A binder for this site must solve two chemical problems at once. The target, a transmembrane protein from Pithoviruses, presents helices rich in nonpolar side chains, which are favorable to bury. Among them lie charged and polar groups, which are costly to bury without a partner. Nothing here is measured in a laboratory: structures and outcomes alike are computed.

The target sequence is: MSARYLEAKKVYGEDPATLLRRMEAIYIHLSQKRNITCLELLNKWIAWDLIRSLYPIVSAYEKKIN

The starting binder, an antibody Fv, is: VH: QVQLVQSGAEVKKPGSSVKVSCKASGGTSSSLSISWVRQAPGQGLEWMGWIHRKVGITNYAQKFQGRVIITADESSNTAYMELNSLKSEDTAVYYCAKNLMFLSGDSANGVIMWLDIWGQGTMVTVSS VL: DIVLTQTPLSLPVSLGDQASISCRSSQSLLDSNGNNNLHWYLQKPGQSPKLLIYKVSNRASGVPDRFSGSGSGTDFTLKISRVEAEDLGVYFCSQVDSSLRITFGAGTKLELK

Predicted structure:
């Protein structure tokens, strides 16, 4: 199992691929929402940052096992 | 292997200001959110505030509102904490720490946050 | 503001002892998603604090399994099943409120008898 994938799992406490999909869903939802609050804007960018961090880790891991 | 490296120790006079820097180095530089925490000699930890560089939002502890200014420079991957109107009780070690911000569920109020990587600390001494 | 009360403030032990540290919150830390935004940090002598436990019970990377966290709402506990010399230092609990502001407990010093 990829060392980066295992490290991410330890840091976040959940499966990185599952986390990535959940962050993508949150980002899309908040991008489509009208009149978002300041806190929702923060959440959108938290999700974006997690997506950017996790995508190469999950992508590399999934390539290796397929 | 991200590290937070802080500026060196400072000695200040009462009434002056101090500005401490915190640079992310090594590995992937992805620290978008930084907290500042201080510890007076022999005392506990006291959170001062955080900044989220991407959104530009700061959040300050009520005790420090009006005296602390937290900023960031994206180009140098450095965060700054400035504390004004220094008093002797501001003598402390000042730490920066990376906020790991995490979302539970899809709620706007589902932010979970902890301080996963800490800088080495900067001693600030305020004496006449 | 939410106050975290740690007990005891000083915990003298012998190596190999079991240790238990309490953190009590002035308000429930349980959010609407069923999470408690409560974390534990260890500061060893002469060092910066380091993350030990996040979200009540999850060990940070590199933290041995002799450390365990439990609790919900207002009452939280950190346990060390067999204290080793490297475990000595000050343990802090920490919470994050709904406005994303942080407070710490006063700390518990784990020290040799």
């Amino acid at each position: 199992m990829s060392a980066r994938y295992l490290e991410a799992k330890k840091v976040y406490g959940e499966d990185p691929a599952t986390l990535l999909r959940r962050m993508e869903a949150i980002y899309i939802h908040l991008s489509q929402k009208r009149n978002i609050t300041c806190l929702e804007l923060l959440n959108k960018w938290i999700a974006w940052d997690l997506i950017r961090s996790l995508y190469p880790i999950v992508s590399a891991y999934e390539k290796k096992i397929n | 292997q991200v590290q937070l490296v802080q500026s060196g120790a400072e000695v200040k006079k009462p009434g002056s200001s101090v500005k401490v820097s915190c640079k992310a180095s090594g590995g992937t530089s992805s620290s978008l959110s930084i907290s500042w925490v201080r510890q007076a000699p022999g005392q506990g930890l006291e959170w001062m505030g955080w900044i989220h560089r991407k959104v530009g939002i700061t959040n300050y502890a009520q005790k420090f509102q009006g005296r602390v200014i937290i900023t960031a420079d994206e180009s140098s991957n450095t965060a700054y904490m400035e504390l004004n109107s220094l008093k002797s009780e501001d003598t402390a070690v000042y730490y920066c720490a990376k906020n790991l911000m995490f979302l539970s569920g899809d709620s706007a109020n589902g932010v979970i946050m902890w301080l996963d990587i800490w800088g080495q600390g900067t001693m600030v001494t305020v004496s006449s | 503001d939410i106050v975290l009360t740690q007990t005891p403030l000083s915990l003298p032990v012998s190596l190999g002892d079991q240790a238990s540290i309490s953190c009590r919150s002035s308000q429930s830390l349980l959010d609407s998603n069923g999470n408690n935004n409560l974390h534990w940090y260890l500061q060893k002598p002469g060092q910066s604090p380091k993350l030990l436990i996040y979200k009540v019970s999850n060990r940070a990377s590199g933290v041995p399994d002799r450390f365990s966290g439990s609790g919900s709402g207002t009452d939280f506990t950190l346990k060390i099943s067999r204290v080793e010399a490297e475990d000595l230092g000050v343990y802090f609990c920490s919470q994050v409120d709904s406005s994303l502001r942080i407070t710490f407990g006063a700390g518990t010093k784990l020290e040799l008898k």

Numbering runs sequentially along each chain, and binder residues are marked VH or VL. At the outset, CDR-H2 lies against the target's C38, L41, L42 and W45, CDR-H3 reaches across its R22, M23, I26, N43 and I46, and VL meets its K10 to G13. Each mutant is compared with the parent sequence, meaning the best design so far.

The first mutant is VH S104I + S107M, in CDR-H3. S104 only grazes the target's R22, and S107 has no lasting contact. All told, this mutant is predicted to bind more weakly, and it is set aside. Neither new side chain finds more to touch, although VH F102 gains the target's L50. The likely cost is nonpolar surface added without being buried.

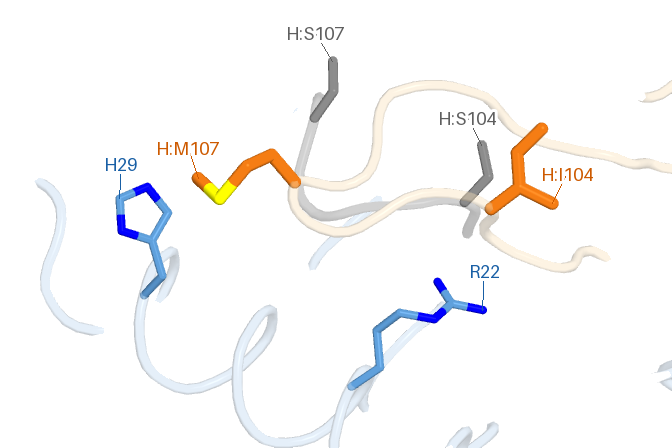
VH S104I + S107M near the target's R22 and H29, with old side chains gray, new ones orange and target residues blue. Throughout, dashed lines are the polar contacts of just the one model drawn; the text goes by what most predictions agree on, which may be fewer bonds.

Consider VH S33A + H52F. S33, in CDR-H1, makes no steady contact, while H52, in CDR-H2, rests on the target's L42. With these changes, predicted affinity rises, and the mutant becomes the parent sequence. VH F52 covers the target's L42, W45 and I46, and VH W50 also reaches L42. A phenyl ring plausibly suits this greasy patch better than a polar imidazole, though VH A33 may contribute without touching the target.

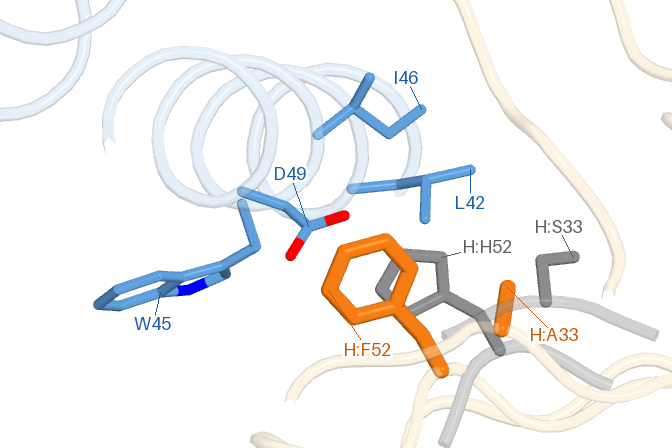
VH S33A + H52F near the target's L42, W45, I46 and D49.

In VH G105D + VL Y54L, the CDR-H3 glycine makes a backbone hydrogen bond to the target's R22. The framework tyrosine bonds to the backbone of the target's K10 and leans on V11. Computed binding strength seems about level with the parent sequence, which is retained. Both hydrogen bonds disappear: the aspartate merely brushes R22 and I26, while the leucine keeps V11. Neither bond appears essential, although a new contact between VH W114 and the target's Y12 may compensate.

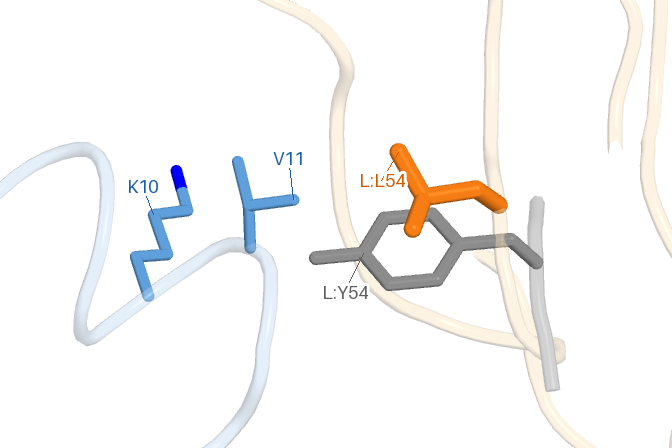
VL Y54L beside the target's K10 and V11.

VH K54Y + V55A + I57M alters three CDR-H2 residues that touch, respectively, the target's W48, its W45, and its L41 and L42. The mutant is expected to bind about as strongly and is not kept. The tyrosine retains W48 and adds packing and a hydrogen bond with the target's R52. The alanine keeps W45, and the methionine keeps only L42. Gains and losses may cancel.

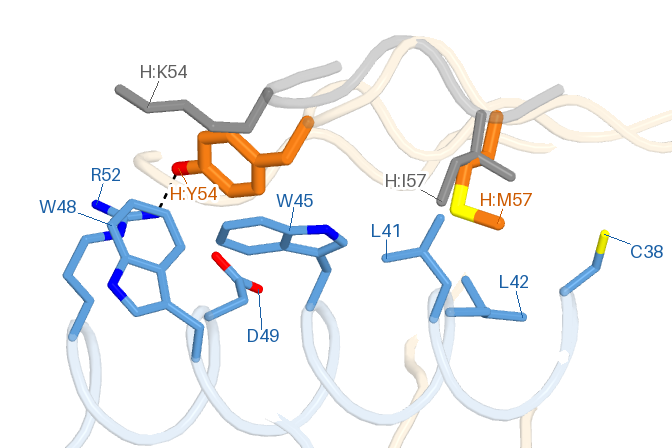
VH K54Y + I57M near the target's L41, L42, W48 and R52.

The next mutant is VH F52S + L103M + VL Y54N. VH F52 covers the target's L42, W45 and I46, and VL Y54 meets its K10 and V11. VH L103, in CDR-H3, nestles among the target's M23, I26, N43, I46 and A47, with a backbone bond to R22. Overall, this mutant is predicted to bind more strongly, and all three changes are carried forward. The methionine preserves the leucine's contacts, while the serine and asparagine hardly touch the target. Elsewhere, VL N58 bonds to the backbone of the target's K10, and VH V55 and F102 gain its L41 and L50, though other contacts lapse. Smaller side chains may let the domains settle differently. Evidently a ring at VH 52 is not required.

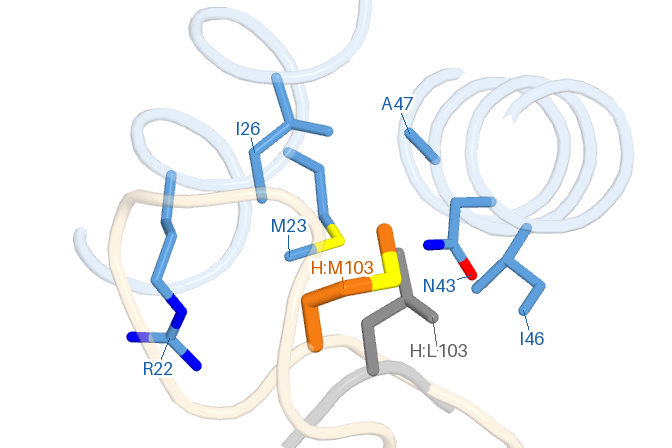
VH L103M among the target's R22, M23, I26, N43, I46 and A47.

VH I57K + W114L replaces a CDR-H2 residue lying on the target's C38 and a CDR-H3 residue lying on its Y12. With this pair, predicted affinity falls sharply, so the parent sequence stands. Neither replacement holds a steady contact. Lysine is probably a poor partner for the nonpolar surface around C38, and leucine may be too small to reach Y12.

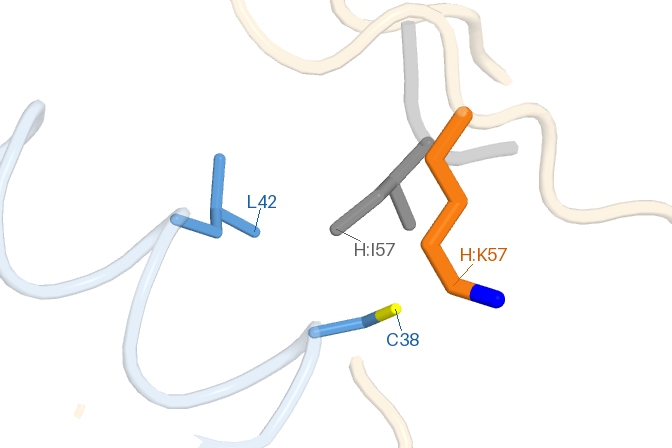
VH I57K near the target's C38 and L42.

VH F102Y + M103L + S107W lies wholly within CDR-H3. F102 touches the target's Y12, L19 and L50, M103 fills the pocket between its M23 and I46, and S107 skims its I26. Computed binding strength is higher, making this the new parent sequence. The tyrosine gives up L50 but hydrogen-bonds to the target's E14 and R22. The restored leucine keeps most of the pocket contacts, and the tryptophan reaches the target's H29. That added packing, which methionine at VH 107 did not achieve, could explain the gain, as could the new bonds.

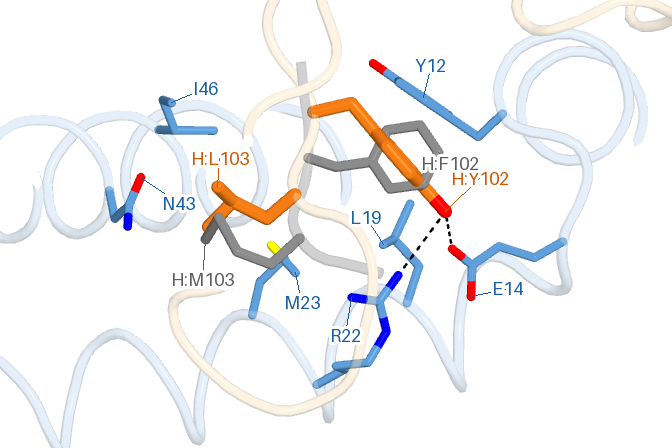
VH F102Y + M103L near the target's Y12, E14, L19, R22 and M23.

In VH K54F + L103Y, the lysine rests on the target's W45, close to the like charge of its R52, and the leucine occupies the pocket. The mutant is expected to bind far less strongly and is dropped. No reliable bound arrangement emerges, so its contacts cannot be read. Because an aromatic residue at VH 54 was tolerated earlier, suspicion falls on the tyrosine, which may be too bulky for the pocket.

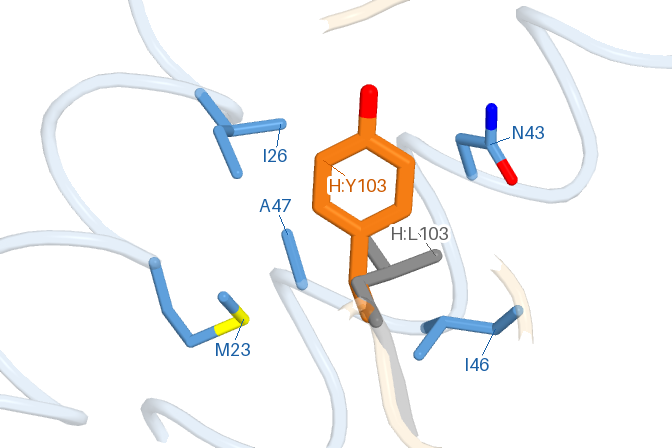
VH L103Y with the target's M23, I26, N43, I46 and A47.

Now take VH Y102F + VL R59Y. The VH tyrosine packs against the target's Y12 and L19 and bonds to E14 and R22. The arginine, in CDR-L2, barely reaches the target's K10 and V11. Taken together, the changes give stronger predicted binding, and both enter the parent sequence. VH F102 keeps Y12 and L19 without the hydrogen bonds, so those bonds appear dispensable. VL Y59 lies against K10, plausibly replacing repulsion between positive charges with a ring packed along the lysine.

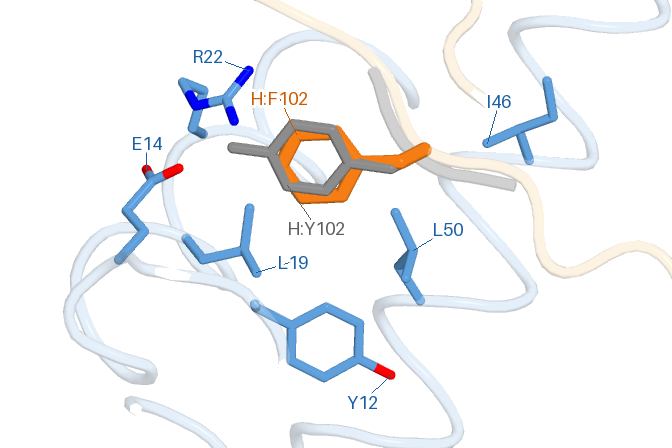
VH Y102F near the target's Y12, E14, L19 and R22.

VH K54L + V55Q returns to CDR-H2, where the lysine touches the target's W45 and the valine its L41, L42 and W45. When these changes go in, predicted affinity drops steeply, and they are discarded. The leucine keeps W45, while the glutamine keeps L41 and W45 but loses L42. Since alanine was tolerated at VH 55, a longer, polar side chain on this nonpolar patch is a likelier fault than lost contact alone. The leucine may share the blame.

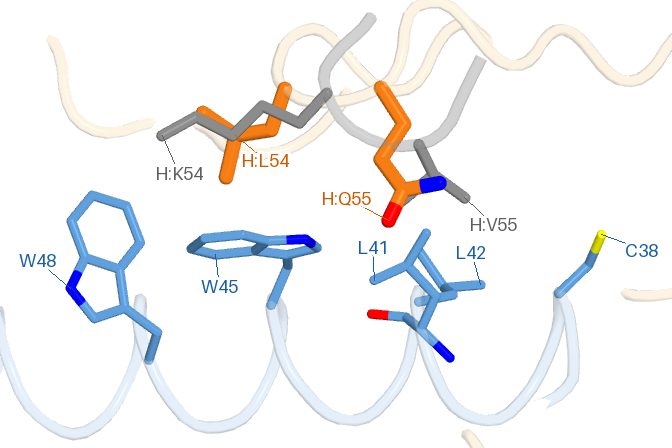
VH K54L + V55Q near the target's L41, L42 and W45.

In VH N109S + V111F, both in CDR-H3, the asparagine packs against the target's N43 and makes a backbone hydrogen bond to it, and the valine touches its I46. Modelled binding is much weaker than for the parent sequence, which stays. The serine loses contact, and the phenylalanine lies on the target's L39 and N43 instead of I46. VH L103 also loses the target's M23, and VH G105 its bond to R22, suggesting that the loop is displaced.

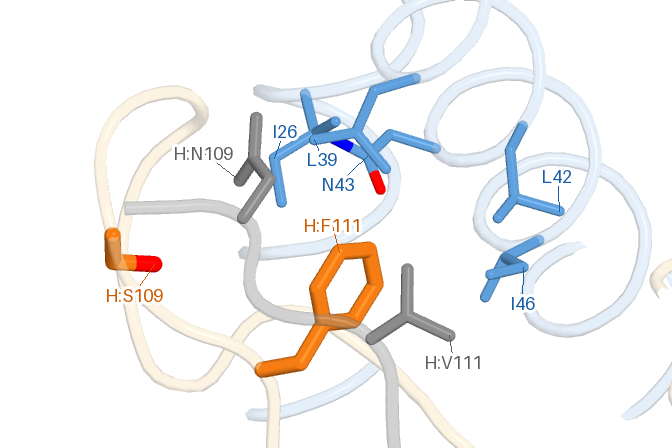
VH N109S + V111F near the target's L39, N43 and I46.

VH S30N + M101I + D106I involves a CDR-H1 serine with no steady contact, a CDR-H3 methionine on the target's I46, and a CDR-H3 aspartate in a salt bridge with its R22. The mutant is expected to bind much less strongly and is not adopted. VH N30 remains uninvolved and VH I101 keeps I46, but VH I106 only brushes R22 and I26. Losing the arginine's charge partner is the most evident cost, although VH V111 also slips off I46.

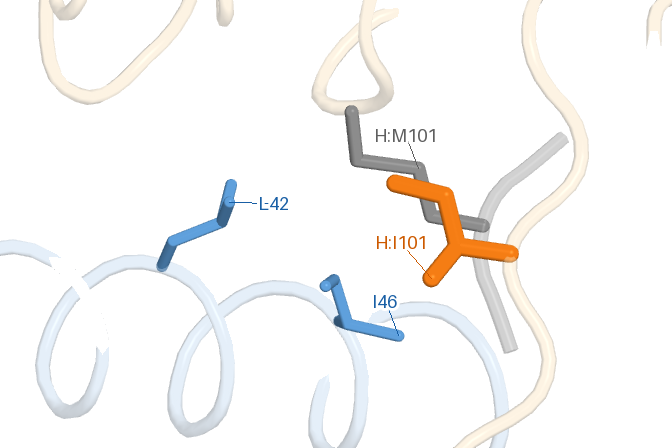
VH M101I beside the target's L42 and I46.

VH L32Y + I57E + L100W spans all three heavy-chain CDRs. L32 packs against the target's W45 and I46, while I57 and L100 lightly touch its C38 and Y12, respectively. All told, predicted binding is far weaker, and the parent sequence is unchanged. The complex has no dependable predicted arrangement. Crowding by the two rings and a charge beside nonpolar surface are both possible causes, but they cannot be separated.

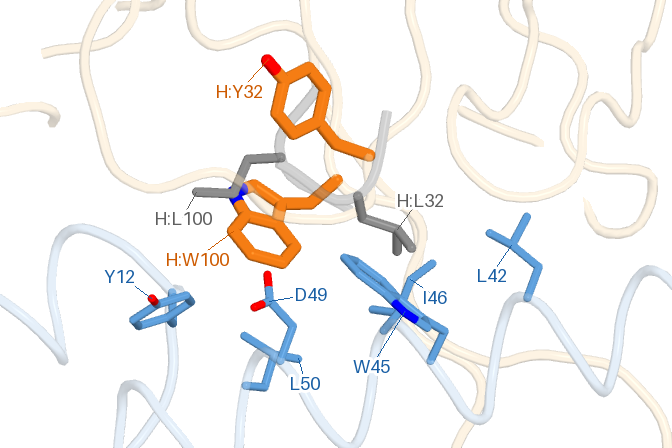
VH L32Y + L100W near the target's Y12, W45 and I46.

VL N54Y + N58S restores the original framework tyrosine and shortens a CDR-L2 residue. N54 bonds to the backbone of the target's V11, and N58 skims its K10 to G13. With these changes, computed affinity falls a long way, and neither is kept. The tyrosine retains the bond and adds packing on V11, but the serine touches nothing steadily, and VL Y59 loses the target's K10. The larger residue may keep CDR-L2 from seating, or the lost asparagine at VL 58 may have supported it.

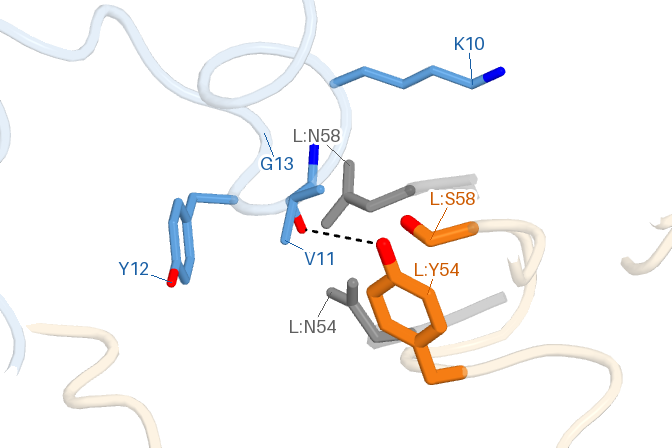
VL N54Y + N58S beside the target's K10, V11, Y12 and G13.

In VH L100I + F102V, the leucine grazes the target's Y12, and the phenylalanine spans its Y12 and L19. Predicted binding strength lies well below that of the parent sequence, which is retained. Both new residues touch Y12, but the valine trades L19 for the target's L50, and VH L32 loses W45 and I46. Valine is probably too short to replace a ring, and two beta-branched residues may also reshape CDR-H3.

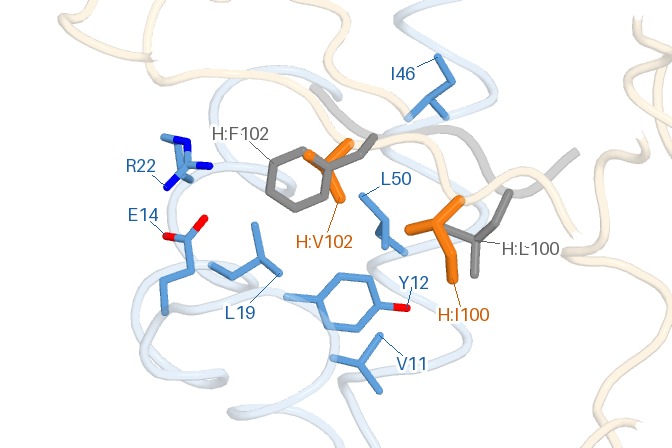
VH L100I + F102V near the target's Y12, L19 and L50.

VH L100Y + N109W replaces the same leucine beside the target's Y12 and the asparagine bonded to its N43. The mutant is expected to bind far less strongly and is set aside. The tyrosine gains packing and a hydrogen bond with Y12, whereas the tryptophan loses the bond to N43 and scarcely touches it. The loss at N43 may outweigh the gain, or either ring may strain the loop.

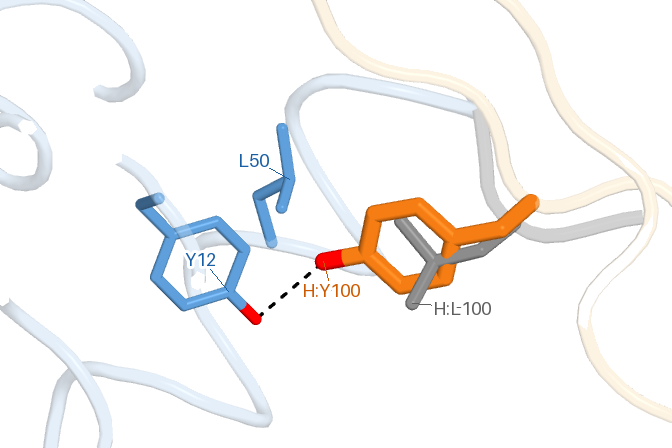
VH L100Y near the target's Y12 and L50.

VH L103Y + N109R changes the pocket leucine and the asparagine that shares the target's N43 with it. On balance, predicted binding is much weaker, and the parent sequence holds. The tyrosine keeps the backbone bond to the target's R22, touches I26 and hydrogen-bonds to N43, but it loses M23, I46 and A47. The arginine has no steady contact. The ring apparently cannot sit where leucine and methionine do, and one new bond seems poor compensation.

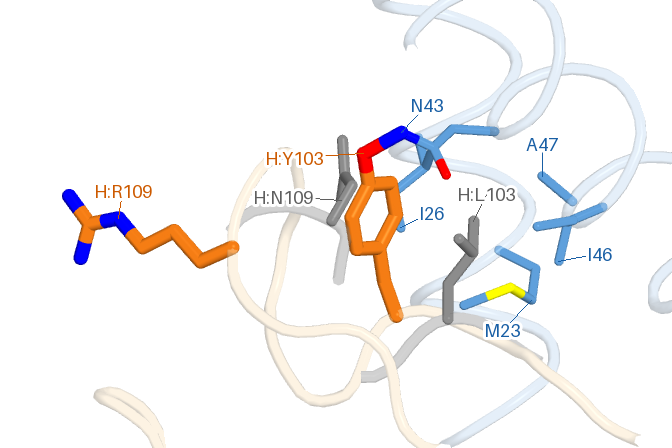
VH L103Y + N109R near the target's M23, I26, N43, I46 and A47.

The best design overall is the parent sequence established by VH Y102F + VL R59Y. It differs from the start by VH S33A + H52S + S107W and VL Y54N + R59Y, and it is predicted to bind far more strongly, with a confidently modelled interface.

Its sequence is: VH: QVQLVQSGAEVKKPGSSVKVSCKASGGTSSSLAISWVRQAPGQGLEWMGWISRKVGITNYAQKFQGRVIITADESSNTAYMELNSLKSEDTAVYYCAKNLMFLSGDWANGVIMWLDIWGQGTMVTVSS VL: DIVLTQTPLSLPVSLGDQASISCRSSQSLLDSNGNNNLHWYLQKPGQSPKLLINKVSNYASGVPDRFSGSGSGTDFTLKISRVEAEDLGVYFCSQVDSSLRITFGAGTKLELK

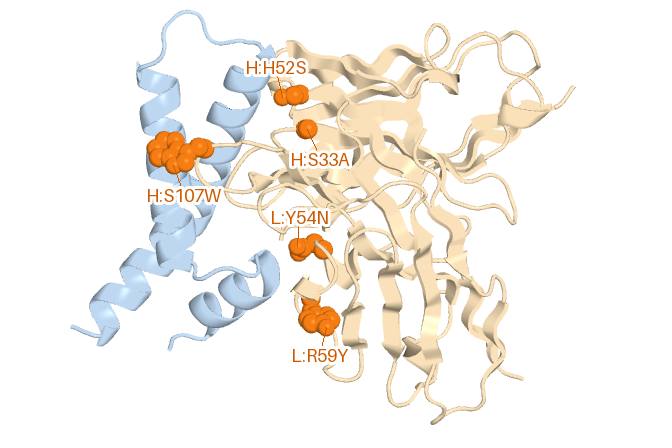
The whole final complex, with the target pale blue, the binder pale orange and side chains that differ from the start as orange spheres.

Because every mutant combines changes, preferences at single positions remain inferences. The predictions favor an interface centered on CDR-H3, with leucine or methionine at VH 103 in the pocket of the target's M23, I26, I46 and A47, and an aromatic ring at VH 102 against its Y12 and L19. VH D106 offers a negative charge to the target's R22, and VH N109 holds its N43. Nonpolar side chains of modest size at VH 32, 55, 101 and 111 cover the target's patch from L41 to I46. Serine suffices at VH 52, and tryptophan is accommodated at VH 107. Along the target's K10 to Y12, the favored combination is asparagine at VL 54 and 58 with an uncharged ring at VL 59.

The predictions argue against tyrosine at VH 103, charge at VH 57, a long polar residue at VH 55, and nonpolar additions that find nothing to cover. Every mutant replacing VH L100 or N109 also fares much worse. An extra hydrogen bond is no guarantee of better predicted binding, and this target appears to favor side chains that fit while leaving their neighbors seated.